A histidine, flanked by two more on the same stretch of helix, gave this site its character. The target was the archaeal hydrogenase accessory protein HypB, and the site also took in a loop and a second helix, where acidic side chains mingled with hydrophobic ones.

The target sequence was: MHRIEVEAEVDLLAENKRLAEENRKFFKEKGILAVNIMGAIGSGKTLLIEKTIERLNDLKVGAILGDVVCKADYERVSRHGIKAEAINTGKECHLDAHLVHHKIRKFEDVDILLIENVGNLICPVDFDLGEDLRVVMVSVTEGDDVVEKHPKIFTIADVVIINKVRLAEFVGADVEKMKRDVEKLNSRAKLILMDLKEGIGLEEWINYLRDEYVSRNSG

The starting minibinder, 65 residues long, was: DEETEELIRLINEYMDERKSLSYYDYMILFRYLYKKMGFGDDREEYYRVMDKVLDAFEEYEERRQ

The two are predicted to dock like this:
Amino acid sequence: MHRIEVEAEVDLLAENKRLAEENRKFFKEKGILAVNIMGAIGSGKTLLIEKTIERLNDLKVGAILGDVVCKADYERVSRHGIKAEAINTGKECHLDAHLVHHKIRKFEDVDILLIENVGNLICPVDFDLGEDLRVVMVSVTEGDDVVEKHPKIFTIADVVIINKVRLAEFVGADVEKMKRDVEKLNSRAKLILMDLKEGIGLEEWINYLRDEYVSRNSG
Amino acid sequence: DEETEELIRLINEYMDERKSLSYYDYMILFRYLYKKMGFGDDREEYYRVMDKVLDAFEEYEERRQ
């Protein structure tokens, strides 16, 4: 039993890598910028997606929402009138390339696909979805040691968003420490200080996305 | 097809007997049974069956939640 479970698990992980490459090929062929948004529950992922949809009204935006138990994030995003799909992962704390592959044909005509990963800073690290951009979102309310406590996910990030920065003084969080921790782990990542409710950092994020989308289709 | 429906039935039966099992276990069972039942190495067939298995998982989770 133990040996069979180990062998089946290795096969599934290897197939995830293969499917991630199939997804990547699909996104490239269709001209889709695929964005994987990771972060703990309460970091602001769903609100980021909603604000992004509102600002990118000149592009076709689609969304895949990974929820563990309910469709709350899906319902919030779908009210914006875009193509949206929910993925119920049951008890799993991350999406994988199988789940994404199952949904992507519904999005062949979008320009940007926003994938909200399950709210976790640990599990998603090893599961490539075939995305173009890995976004890691944290809030100052998680503590200014959150980057230090979860180093691996920040090493794979293309963009790191530190959200709720207007609350830093009230919760005693050192935003400059968080920035230094990110830079130490990953000097190549784009770092954005944000407060979505106040609109801080949103334009920088939107401009970054537009630049990446243009770059995706240049060649 | 009958082989895919039998595969899904076996997975669901196994899952029902062990209520703590998750999406990950569902997909491990899919991979194991796919090989054991002799589906072969054709990639298009694998993706077709996988899509049906993922549909079945969504139905299974909605039923038990």

All structures and binding effects here were computed, and none was measured. Each mutant was built on the best design so far, which we will call the template, and compared with it.

## Position 24

Compared with the starting design, the binder carrying tyrosine 24 to histidine showed a gain in predicted affinity. The start could not be placed reliably on the target, whereas the mutant docked with His24, on its second helix, against the target's Glu9. A smaller, polar ring may have suited that acidic neighbour. This mutant became the template.

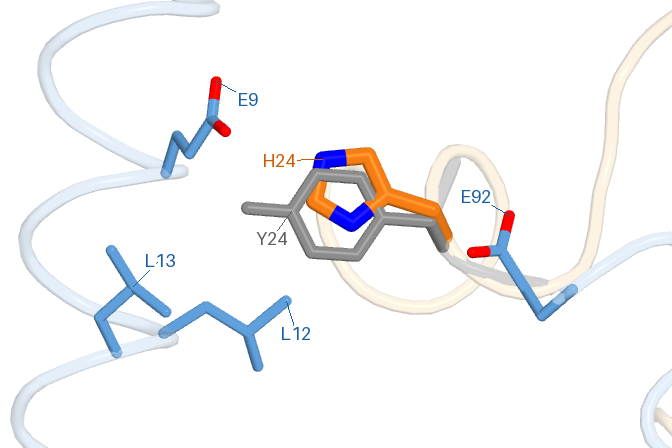
Tyrosine 24 to histidine near the target's Glu9, Leu12 and Glu92, with the old side chain gray, the new one orange and target residues blue. Dashes in these pictures mark polar contacts in a single prediction; only those that persist from model to model count as bonds in the text.

## Position 31

Predicted affinity after arginine 31 to isoleucine stood far above the template's. On the second helix, the arginine had formed a salt bridge with the target's Asp11 while leaning on Leu12. Isoleucine gave up the bridge and nestled against Ala8, Asp11 and Leu12, while the binder's His24 slipped off the target's Glu9. This patch apparently preferred a hydrophobic partner to a charged one. The mutation was kept.

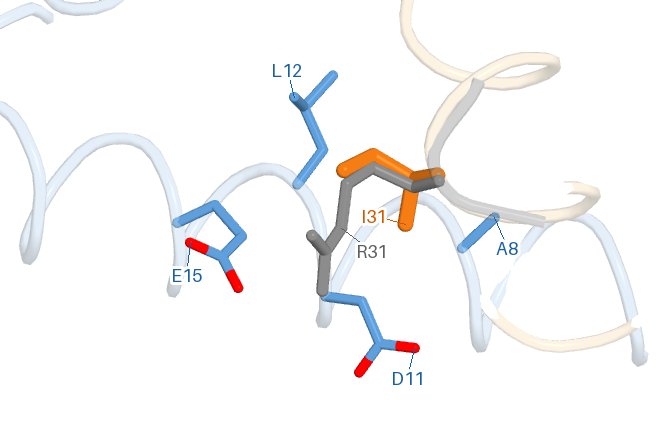
Arginine 31 to isoleucine, with the target's Ala8, Asp11, Leu12 and Glu15.

## Position 51

Aspartate 51 to threonine was predicted to weaken binding. The aspartate, on the third helix, had rested against the target's His102 and hydrogen-bonded to it. Threonine only grazed that ring, and the binder's Tyr47 lost contact with the target's His101. The carboxylate was probably the better partner for histidine, and Asp51 stayed.

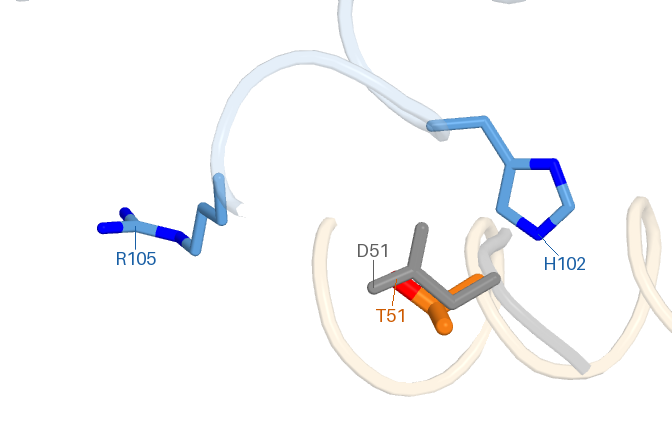
Aspartate 51 to threonine, with the target's His102 and Arg105.

## Position 22

Serine 22 to asparagine gave roughly equal predicted affinity. From this binder loop, both residues hydrogen-bonded to the target's Glu92, so one small polar residue seemed to stand in for the other. The template was unchanged.

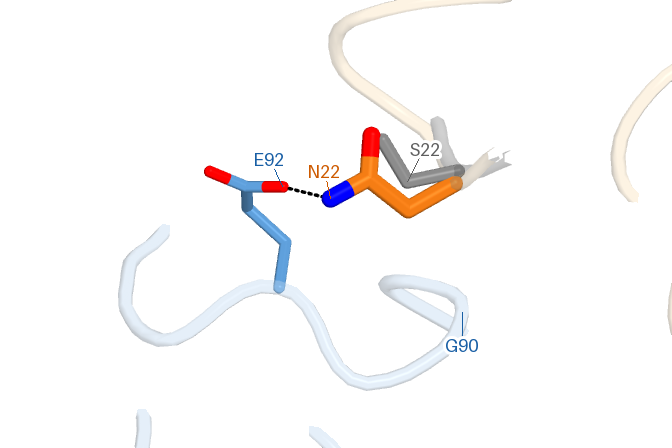
Serine 22 to asparagine, with the target's Gly90 and Glu92.

## Positions 27 and 61

Against the template, the binder carrying methionine 27 to valine and glutamate 61 to tyrosine showed a large loss of predicted affinity. On the second helix, valine still touched the target's Leu12 and His98, as methionine had. On the third, tyrosine kept glutamate's contact with the target's Gly90 and added Asn88. The contacts alone did not explain the loss. Short, branched valine may have filled the space less well, but neither mutation was tested alone, and neither was kept.

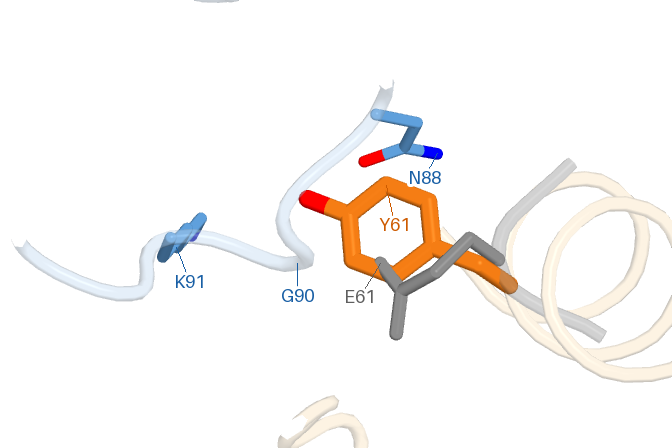
Glutamate 61 to tyrosine, with the target's Asn88, Gly90 and Lys91.

## Positions 54 and 58

After leucine 54 to histidine and glutamate 58 to isoleucine, modelled affinity fell far below the template's. On the binder's third helix, Leu54 had lain against the target's His98 and His102, and Glu58 had formed a salt bridge with its Lys103. The mutant had no dependable binding position and was set aside. Losing the hydrophobic contact, the charge pair or both could have been responsible.

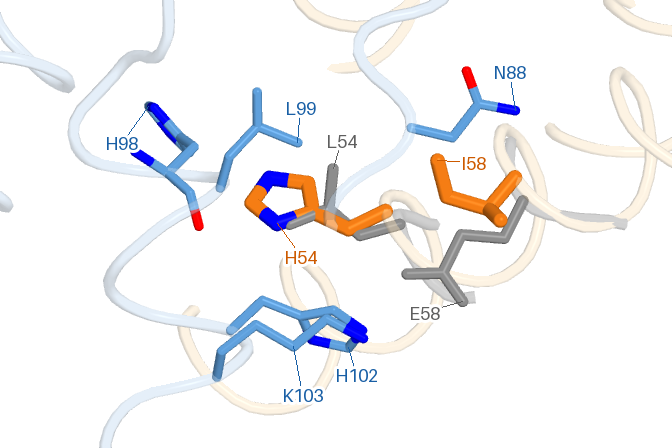
Leucine 54 to histidine and glutamate 58 to isoleucine, laid onto the template's pose near the target's His98, His102 and Lys103.

## Positions 47 and 61

Together, tyrosine 47 to histidine and glutamate 61 to valine were predicted to strengthen binding. Both sat on the third helix. The tyrosine had touched the target's Leu19 and His101; histidine kept His101 and added a hydrogen bond to Glu22. Valine let go of the target's Gly90 and found no lasting partner. The binder also lost Ser22's hydrogen bond to the target's Glu92 and Glu58's salt bridge to its Lys103. The new bond was a plausible source of the gain, though the mutations were never separated. Both entered the template.

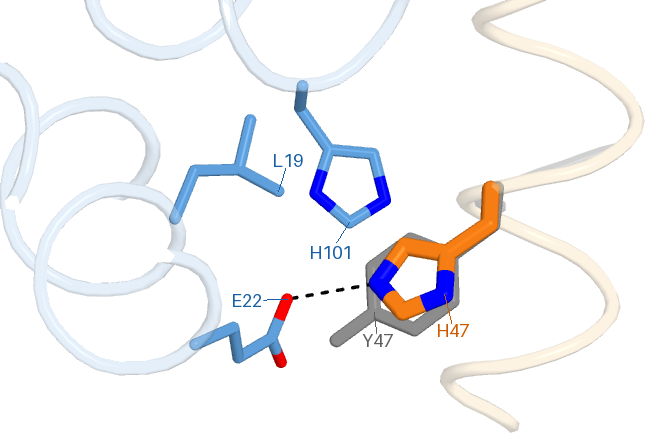
Tyrosine 47 to histidine, with the target's Leu19, Glu22 and His101.

## Isoleucine at 54

Relative to this new template, leucine 54 to isoleucine showed essentially no change in computed affinity. Isoleucine preserved the contacts with the target's His98 and His102 and also reached Leu99. A hydrophobic side chain of equal size seemed to serve equally well. The template retained leucine.

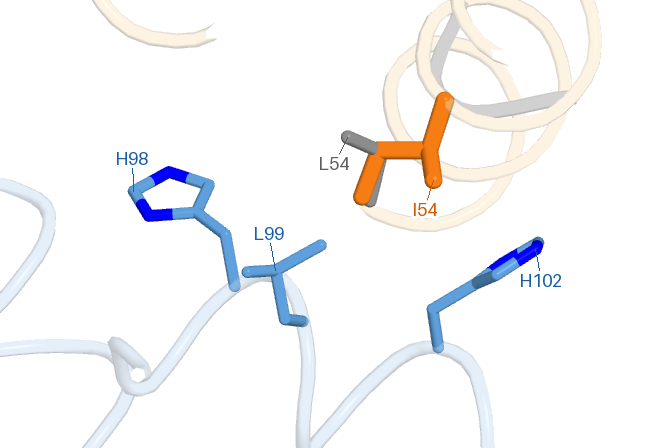
Leucine 54 to isoleucine, with the target's His98, Leu99 and His102.

## Glycine at 54

Predicted affinity after leucine 54 to glycine stood far below the template's. With no side chain here to meet the target's His98 and His102, the binder could no longer be docked with confidence. Glycine likely left a hole and may also have loosened the third helix. Leucine stayed.

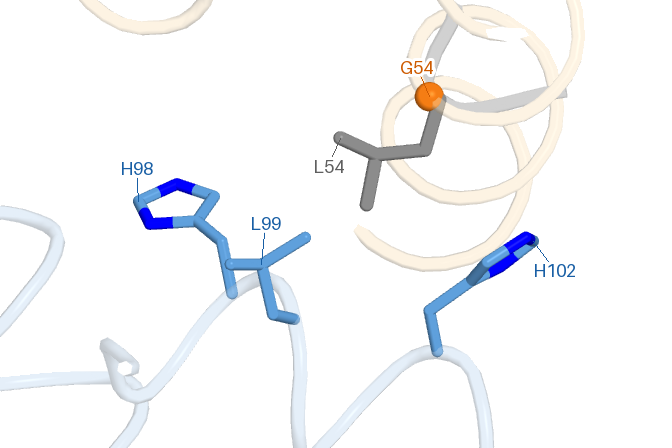
Leucine 54 to glycine, laid onto the template's pose near the target's His98, Leu99 and His102.

## Position 23

Tyrosine 23 to tryptophan made modelled binding weaker. On the second helix, either ring lay against the target's Glu92, Asp96 and Leu99 and hydrogen-bonded to Asp96. The mutant even gained contacts elsewhere, including a backbone hydrogen bond from its Leu21 to the target's Lys91. The contacts therefore left the loss unexplained, though the larger ring may have fitted awkwardly. Tyrosine was retained.

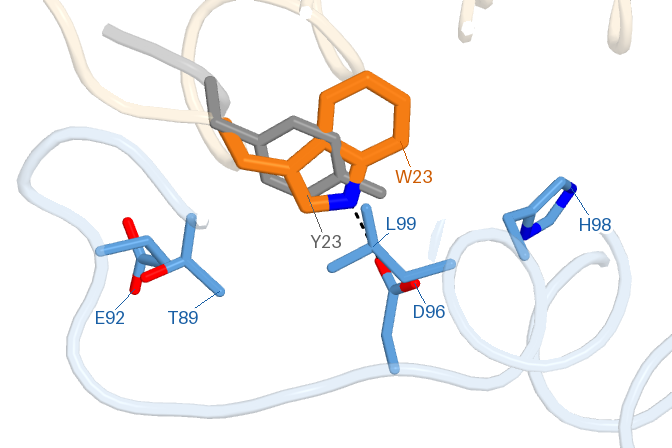
Tyrosine 23 to tryptophan, with the target's Glu92, Asp96 and Leu99.

## Positions 23 and 43

Tyrosine 23 to isoleucine with arginine 43 to asparagine brought a large predicted loss of affinity. No reliable complex emerged. The pair removed both the ring that bonded to the target's Asp96 and the third-helix charge that formed salt bridges with its Glu15 and Glu22. Either could have mattered, and both mutations were dropped.

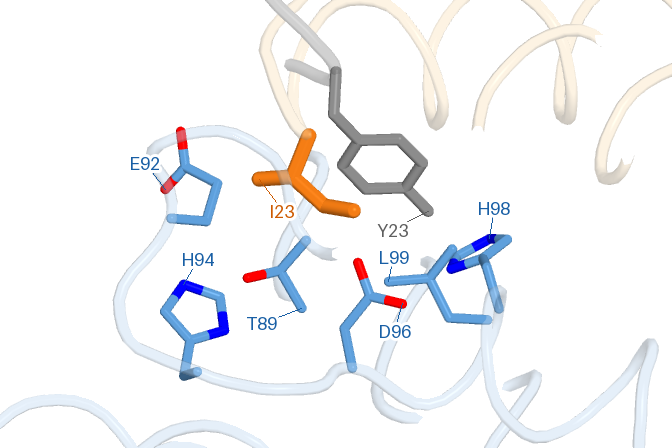
Tyrosine 23 to isoleucine, with the target's Glu92, Asp96, His98 and Leu99.

## Position 28

Compared with the template, the binder carrying isoleucine 28 to threonine showed about the same predicted affinity. From the second helix, isoleucine had touched the target's Ala8, Glu9 and Leu12. Threonine reached only Ala8, while the binder's Phe57 picked up the target's Thr89. The lost packing was perhaps dispensable, or perhaps offset. Isoleucine remained.

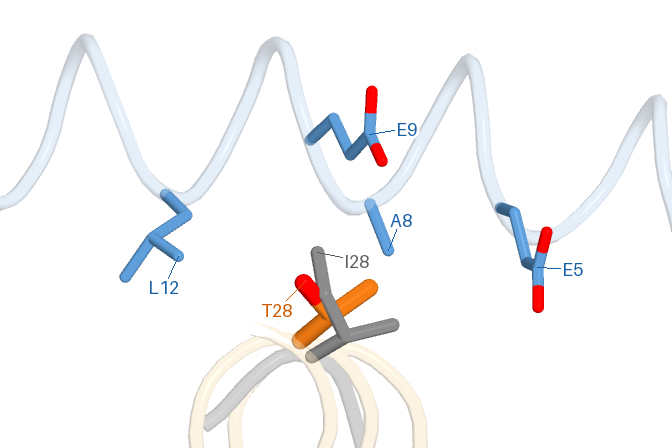
Isoleucine 28 to threonine, with the target's Ala8, Glu9 and Leu12.

## Threonine at 22

Computed affinity after serine 22 to threonine stood about level with the template's. By now this loop serine only brushed the target's Glu92, and threonine did likewise, suggesting that the position contributed little. The mutation was not carried forward.

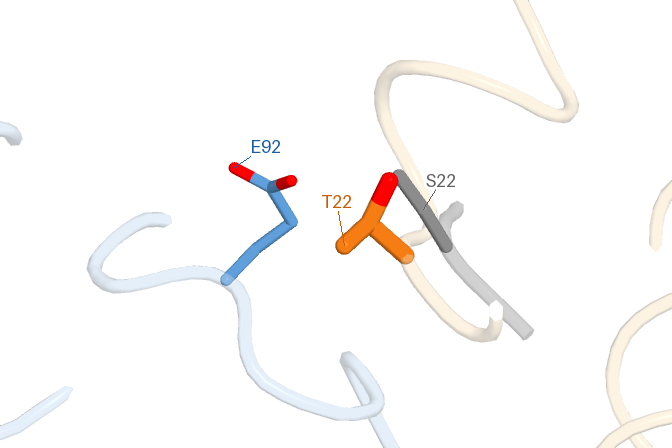
Serine 22 to threonine, with the target's Glu92.

## Positions 23 and 54

Tyrosine 23 to phenylalanine with leucine 54 to valine was predicted to make binding much weaker. Phenylalanine kept tyrosine's packing and added the target's His98, but had no hydroxyl to bond with Asp96. Valine held on to the target's His102 but lost His98. New contacts from the binder's Leu21 and Ser22 did not compensate. The missing hydrogen bond and the shorter side chain were both plausible causes, and neither mutation was kept.

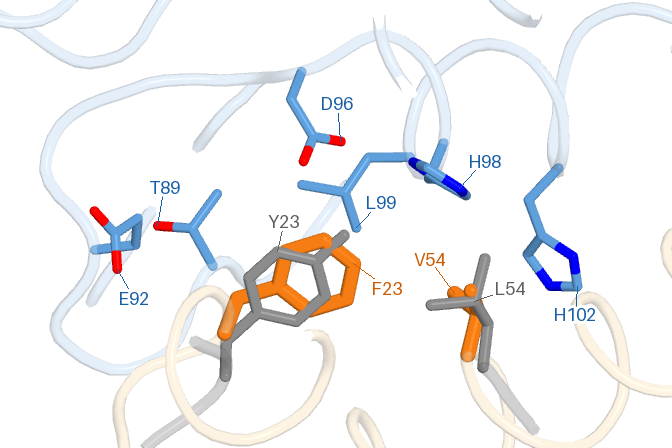
Tyrosine 23 to phenylalanine and leucine 54 to valine, with the target's Asp96, His98, Leu99 and His102.

## Position 43

Arginine 43 to tryptophan led to a loss of predicted affinity. The arginine had paired with the target's Glu15 and Glu22, despite lying near the like charge of the target's Arg18. Tryptophan lay against Arg18, Leu19 and Glu22 and hydrogen-bonded to Glu22, but the salt bridges vanished, as did the one from the binder's Lys35 to the target's Asp11. Charge pairing seemed worth more here than bulk, and arginine stayed.

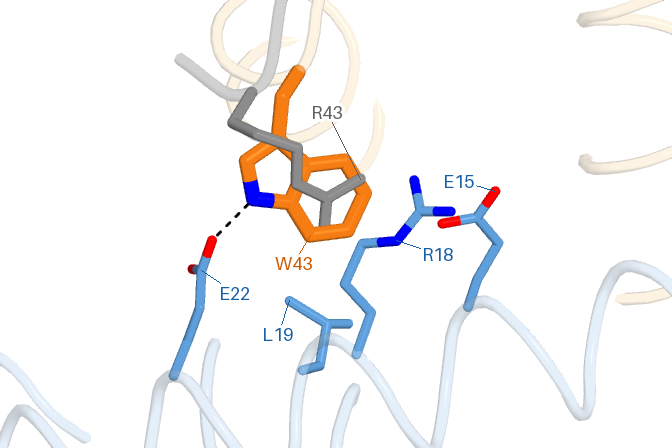
Arginine 43 to tryptophan, with the target's Glu15, Arg18, Leu19 and Glu22.

## Position 55

Next to the template, the mutant with aspartate 55 to valine showed little change in predicted affinity. The third-helix aspartate had hydrogen-bonded to the target's His102, which valine scarcely reached. That bond apparently mattered less than the one from the binder's Asp51 to the same histidine. The template was unchanged.

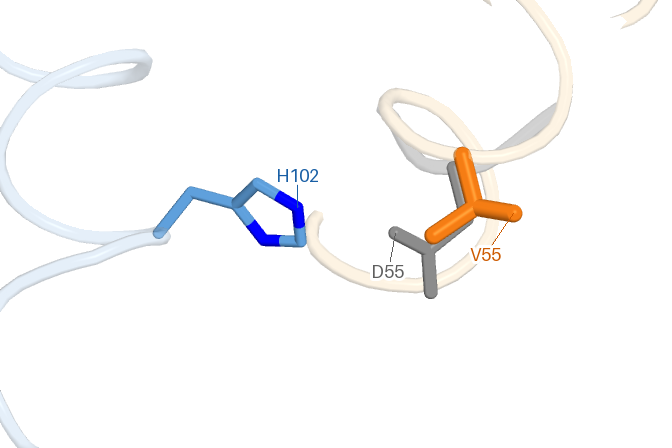
Aspartate 55 to valine, with the target's His102.

## Position 32

Modelled affinity after tyrosine 32 to isoleucine stood roughly level with the template's. On the second helix, isoleucine kept tyrosine's contact with the target's Ile4 and added Ala8. Elsewhere, the binder's Phe57 gained the target's Thr89, while its Ile31 and Lys35 lost the target's Asp11, and its Met50 lost Leu19. These shifts may have cancelled out. Tyrosine remained.

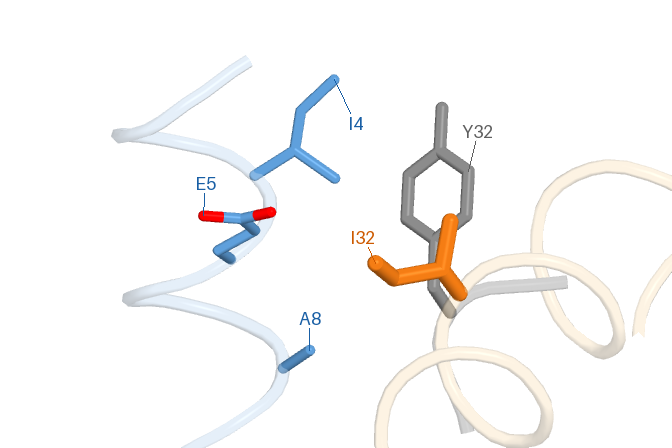
Tyrosine 32 to isoleucine, with the target's Ile4, Glu5 and Ala8.

## Positions 31 and 43

Isoleucine 31 to lysine with arginine 43 to isoleucine was predicted to weaken binding greatly. Lysine touched the target's Asp11 and Leu12, as isoleucine had, but put a charge back where arginine had fared poorly. The binder's Ile43 touched only the target's Arg18, with no salt bridges to Glu15 or Glu22. The binder's Tyr46 also lost its hydrogen bond to the target's His98, and contacts gained by its Ser22, Phe57 and Glu58 did not make up the difference. Earlier mutants suggested that both mutations could have hurt, and neither was kept.

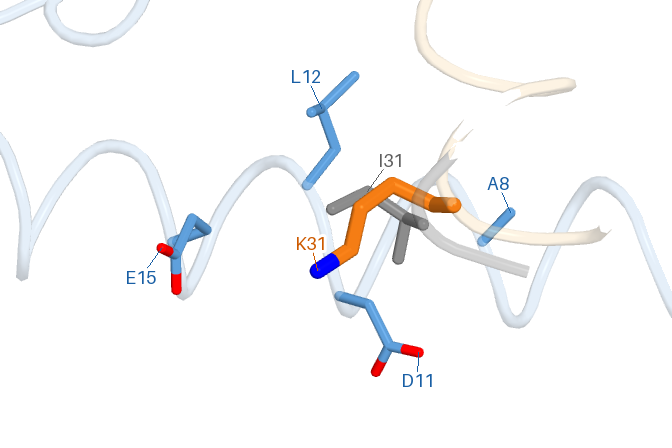
Isoleucine 31 to lysine, with the target's Ala8, Asp11, Leu12 and Glu15.

## The design and its target

The best design overall carried tyrosine 24 to histidine, arginine 31 to isoleucine, tyrosine 47 to histidine and glutamate 61 to valine. Its interface was modelled with confidence, and its predicted affinity stood far above that of the start.

Its sequence was: DEETEELIRLINEYMDERKSLSYHDYMILFIYLYKKMGFGDDREEYHRVMDKVLDAFEEYVERRQ

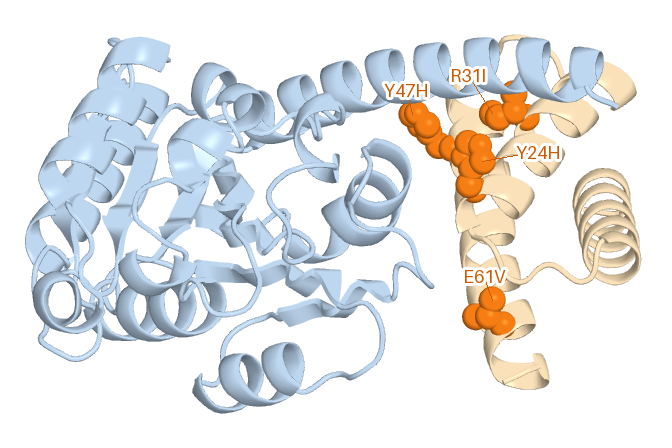
The whole final complex, with the target pale blue, the binder pale orange and the side chains that differ from the start as orange spheres.

So what did this target want? On the binder's second helix, the predictions favored hydrophobic isoleucine at 31 against the target's Leu12, histidine at 24 beside its Glu9, and tyrosine at 23, offering a ring for packing and a hydroxyl for its Asp96. Methionine at 27 looked worth keeping, on the evidence of a double mutant only.

On the third helix, they favored a positive charge at 43 for the target's Glu15 and Glu22, aspartate at 51 for its His102, and leucine or isoleucine at 54 against its His98 and His102. Histidine at 47, bonded to the target's Glu22, was favored in company with valine at 61. Binder positions 22, 28, 32 and 55 tolerated the mutations tried.

The predictions argued against a positive charge at 31, an uncharged residue at 43, threonine at 51, and replacing the tyrosine at 23. They also disfavored glycine at 54 and, less certainly, valine or histidine there.